Our starting design was a 67-residue minibinder that laid two helices against an anticodon binding domain protein from Rhabditida.

Target sequence: MVDLRFNTTFQAKIIRIHESVNAYAREVKNKLYSEGFEVEFDEYCPDTLNKQIRRAMQAQFNFILVVGQKEMKNSTVNVRTRDNQGRREVHLDELIAIFRRLEAEYTKECDVLPF

Starting design: SQAEIDRLEAKSERLEARLEALHRFLKDNPGASGAIKARVQRMIDMTEEMIHNTKDEEMKAVIALNQ

The binder's first helix ran past target H18, L49 and N50. Its second carried most of the interface, settling on target I17 and M57 and offering acidic side chains to target K73, R80 and R87. Every structure and outcome here was computed, and none was confirmed by experiment.

## Round 1: S12E+E48Q+E49F

We began with S12E+E48Q+E49F. Binder S12 grazed target N50, E48 rested on target I17, G68 and Q69, and E49 formed a salt bridge with target R87. One would have expected this variant to bind far more weakly than the start, which remained the working design. It could not be placed confidently, and no single substitution could be blamed.

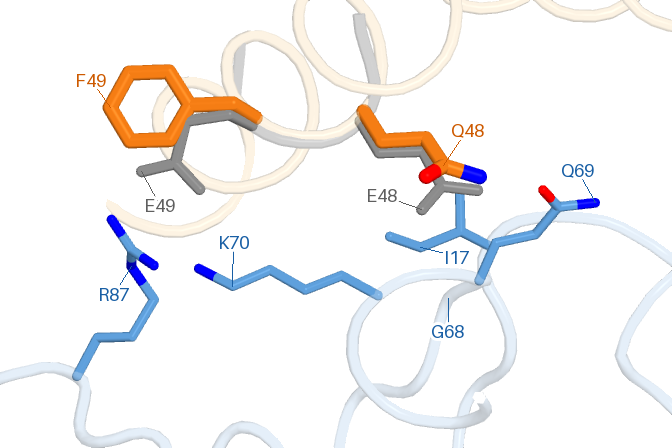
E48Q+E49F, overlaid on the earlier pose near target I17, Q69 and R87, with old side chains gray, new ones orange and target residues blue. These views use one predicted model apiece and draw its polar contacts as dashes; the discussion ignores those that don't recur across predictions.

## Round 2: E48T+H52E

E48T+H52E changed binder E48 again, along with H52, which nestled against target I17, V66, N78 and R87 and hydrogen-bonded to target E71 and R80. The mutant was predicted to bind far less avidly. No reliable pose emerged, but an acid facing target E71 may have contributed.

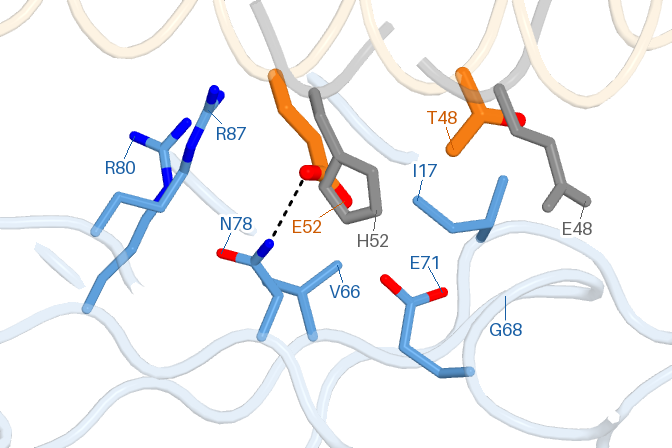
E48T+H52E among target I17, V66, E71 and R80.

## Round 3: E13W+I51V+K60R

Binder I51 leaned on target I17, while E13 and K60 only brushed target N50 and N84, respectively. Upon E13W+I51V+K60R, the modelled complex formed less readily. W13 reached target T48, V51 kept target I17, and R60 engaged target Q85, though binder K55 stopped packing against target N50. These contacts did not clearly explain the loss.

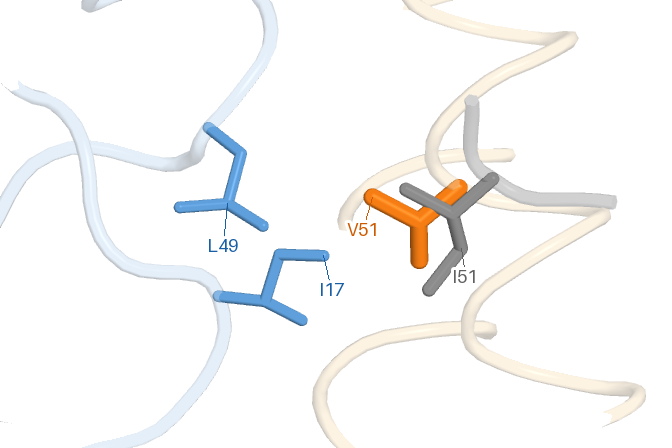
I51V beside target I17 and L49.

## Round 4: E9R+E48F

E9R+E48F replaced two binder acids: E9, which touched target N50 and paired with target R54, and E48, which hydrogen-bonded to the backbone of target Q69. Together they seemed to diminish predicted affinity greatly, leaving the pose uncertain. Either charge repulsion or aromatic bulk could have been responsible.

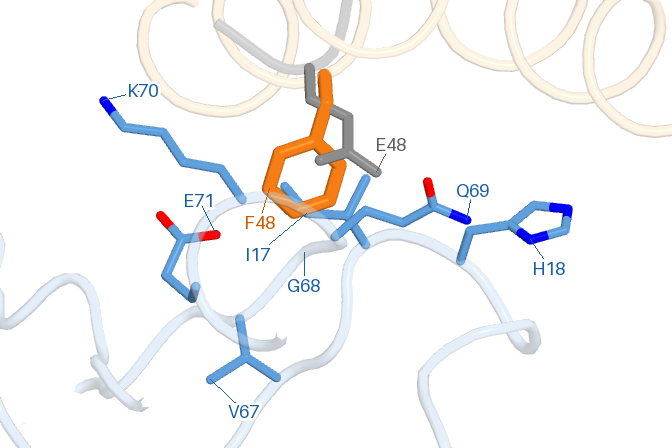
E48F, overlaid on the earlier pose near target I17, G68, Q69 and E71.

## Round 5: E49R

E49R reversed the charge of a binder residue paired with target R87. In summary, the prediction was a large setback. There was no dependable pose, but this substitution came alone, suggesting that the target's arginine preferred an acidic neighbour here.

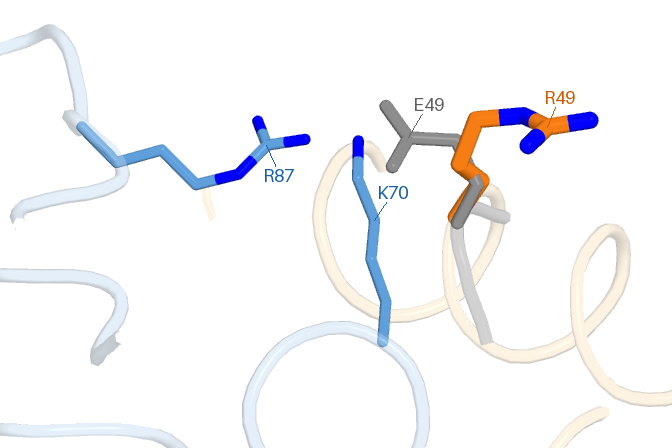
E49R near target K70 and R87.

## Round 6: L19F

On the binder's first helix, L19F enlarged a leucine that lay against target H18. Put simply, the binder was predicted to stick far less tightly. Its placement became uncertain, perhaps because the rigid ring needed more room than the site offered.

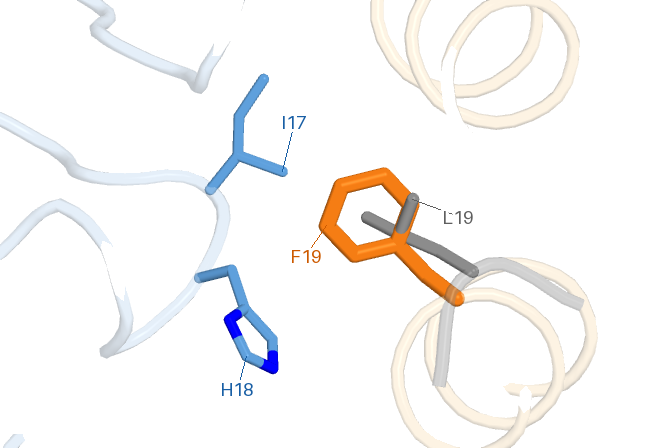
L19F beside target I17 and H18.

## Round 7: L19N

L19N swapped that same leucine for a small polar amide. One would have expected this variant to bind about as tightly as the working design, and it was not kept. N19 only skimmed target I17 and H18, while binder H23 gained hydrogen bonds to target S20 and Q69. Apparently this position tolerated polarity better than bulk.

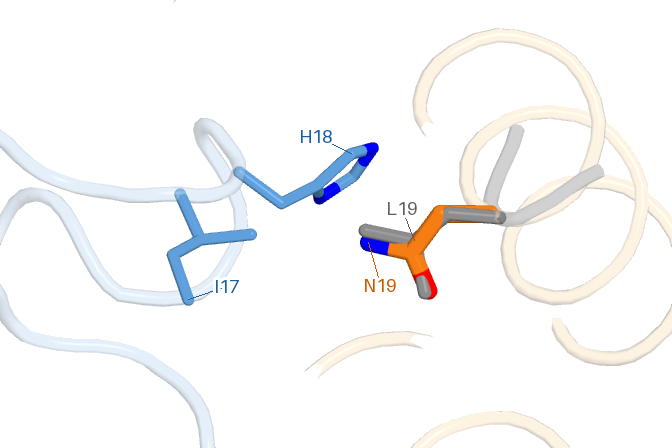
L19N beside target I17 and H18.

## Round 8: D56E

D56E lengthened the binder acid that bridged target R80 and R87. The mutant was expected to bind less avidly than the working design, and no trustworthy pose was found. Since the charge was unchanged, the extra carbon may have fitted poorly in this version of the interface.

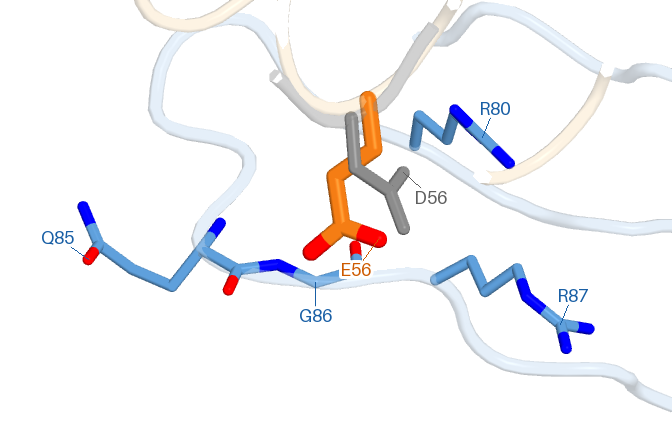
D56E near target R80 and R87.

## Round 9: D45L

Binder D45 formed a salt bridge with target K73. Upon D45L, the computed complex formed about as readily, and the working design stayed put. L45 lay against target Q69 and K70, so new packing plausibly made up for the missing charge pair.

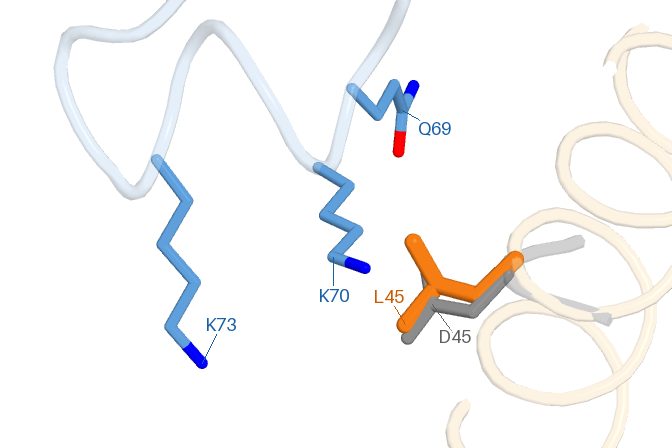
D45L near target Q69, K70 and K73.

## Round 10: H52W

H52W put a larger ring where the binder's histidine hydrogen-bonded to target E71 and R80. It seemed to diminish predicted affinity, and the pose was unresolved. Histidine can donate and accept hydrogen bonds through one compact ring, a combination tryptophan probably could not replace.

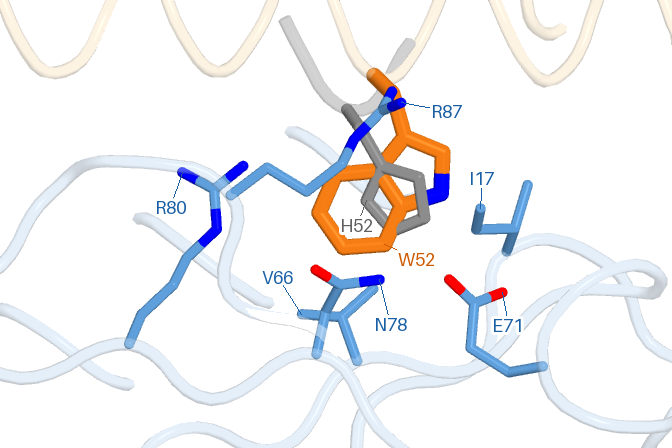
H52W among target I17, V66, E71, N78 and R80.

## Round 11: E49G+M59Q+V62I

Next came E49G+M59Q+V62I. Binder E49 paired with target R87, M59 touched target M57, R80 and N84, and V62 also met target M57. The computed verdict was a large setback, with no convincing pose. Lost charge, a glycine-loosened helix or poorer nonpolar packing could each have mattered.

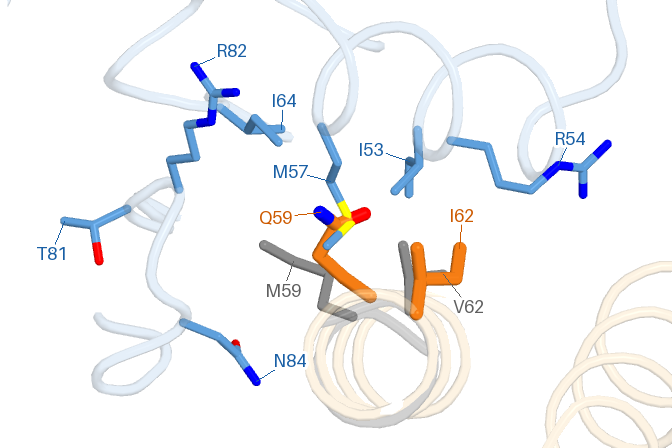
M59Q+V62I, overlaid on the earlier pose near target I53, M57 and N84.

## Round 12: H23N

H23N shrank a binder residue that rested on target H18. In plain terms, it made the binder stick more tightly in the prediction, and this became the working design. N23 kept that contact and hydrogen-bonded to target Q69, while binder E58 settled against target N50. The compact amide probably suited this polar spot.

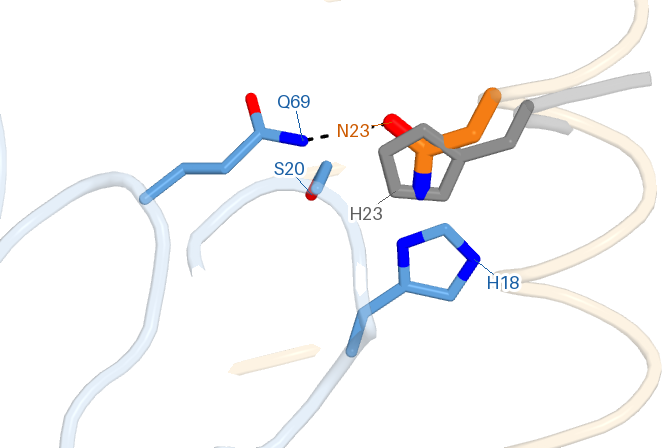
H23N near target H18, S20 and Q69.

## Round 13: E9T+E16L+E58F

E9T+E16L+E58F removed three binder acids. E9 and E58 each touched target N50 and paired with target R54, and E16 lay on target L49. One would have expected this variant to bind far more tightly, and all three substitutions were carried forward.

F58 spread across target N50, I53 and R54, L16 stayed on target L49, and T9 hardly reached target N50. Binder K55 now sat near target V66 and R80, and binder E49 lost its salt bridge. Aromatic packing was an appealing explanation for the gain, but E58F was never tested alone.

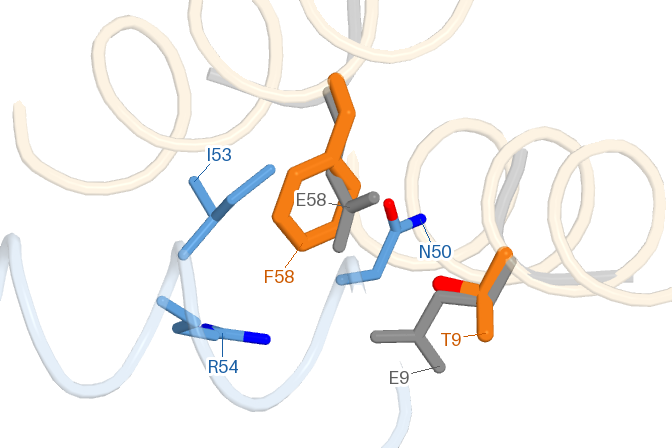
E9T+E58F near target N50, I53 and R54.

## Round 14: T9E

T9E restored the binder's original glutamate where threonine grazed target N50. The mutant was predicted to bind much as the working design did, so threonine stayed. E9 also made only glancing contact and did not recover its salt bridge, suggesting that this position now mattered little.

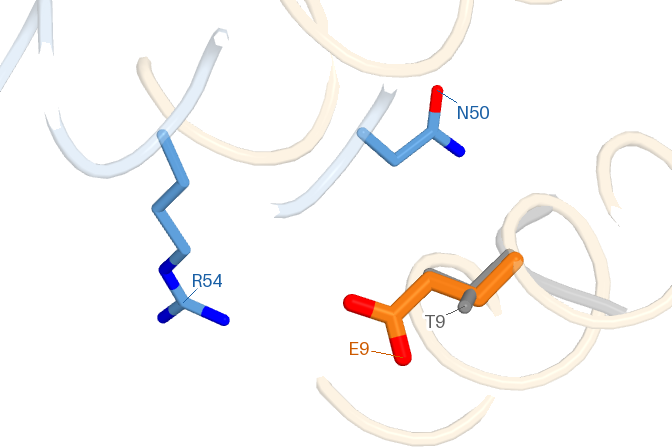
T9E near target N50 and R54.

## Round 15: L16E+K55M

Binder L16 touched target L49. Binder K55 lay against target I53 and V66 and hydrogen-bonded to target N78, with its charge close to target R80. Upon L16E+K55M, the modelled complex formed more readily, and both entered the working design.

M55 tucked against target L49, I53, V66 and R80. E16 touched target T48 and L49 and hydrogen-bonded to the latter's backbone, and binder E49 regained its salt bridge. An uncharged chain probably suited that greasy patch beside an arginine, although either substitution could have supplied the gain.

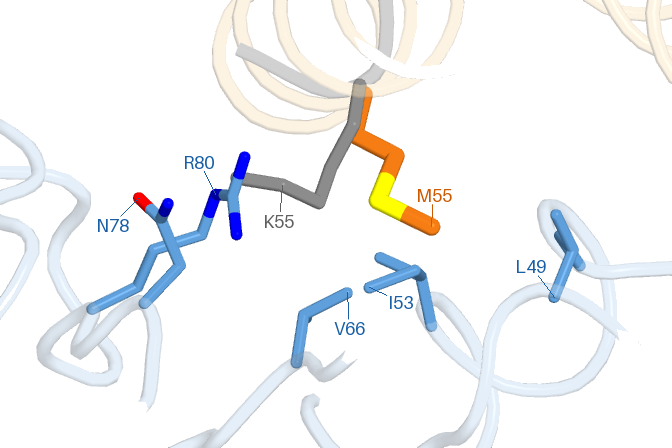
K55M among target L49, I53, V66 and R80.

## Round 16: E13K+D56K

E13K+D56K reversed two binder charges: E13 rested on target T48, and D56 paired with target R80 and R87. The pair seemed to leave predicted affinity intact and was not adopted. K13 scarcely met target T48, while K56 lost both salt bridges but kept a backbone hydrogen bond to target N84. The contacts did not explain this tolerance, given the earlier cost of D56E; perhaps the remodelled interface depended less on this position.

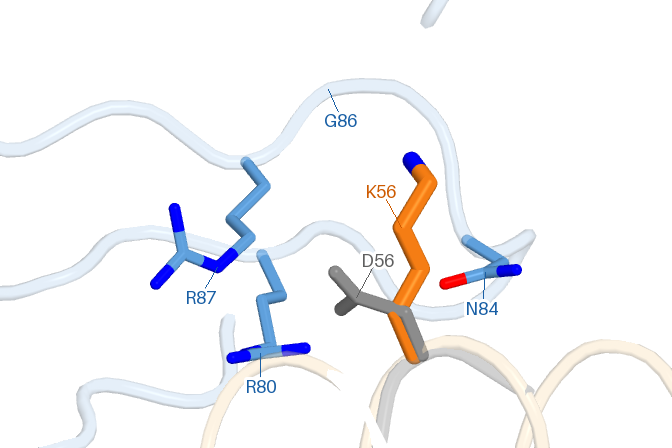
D56K near target R80, N84 and R87.

## Round 17: M55L

M55L put a branched chain where the binder's methionine met target L49, I53, V66 and R80. In summary, it was a neutral change by prediction, and methionine stayed. L55 packed against target L49, N50 and I53, suggesting that either nonpolar shape could serve.

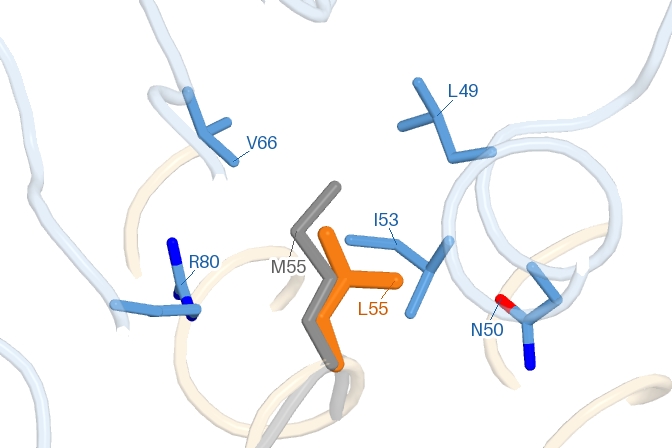
M55L among target L49, N50, I53, V66 and R80.

## What the predictions favored

The best design overall came from round 15 and was predicted to bind far better than the start. It carried E9T+H23N+K55M+E58F, with binder position 16 back at glutamate, and its interface was modelled with confidence.

Final design: SQAEIDRLTAKSERLEARLEALNRFLKDNPGASGAIKARVQRMIDMTEEMIHNTMDEFMKAVIALNQ

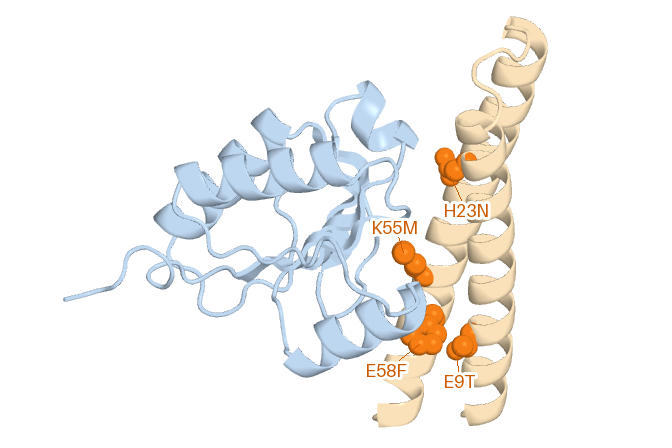
The whole final complex, with the target pale blue, the binder pale orange and side chains that differ from the start as orange spheres.

So what did this target want from a binder? The predictions favored a nonpolar stretch on the second helix: methionine or leucine at 55 against target L49 and I53, probably helped by F58 over target N50 and R54, with binder M59, V62 and I63 covering target M57. Beside that, they favored histidine at binder 52 between target E71 and R80, glutamate at 49 facing target R87, and a small amide at 23 reaching target Q69. Keeping binder E48 looked prudent, though it was only ever changed alongside other residues.

Binder positions 9 and 45 were more forgiving, and aspartate at 56 seemed to matter mainly in the starting design. What the predictions warned against was a bulky ring at binder 19 or 52, and a positive charge at 49.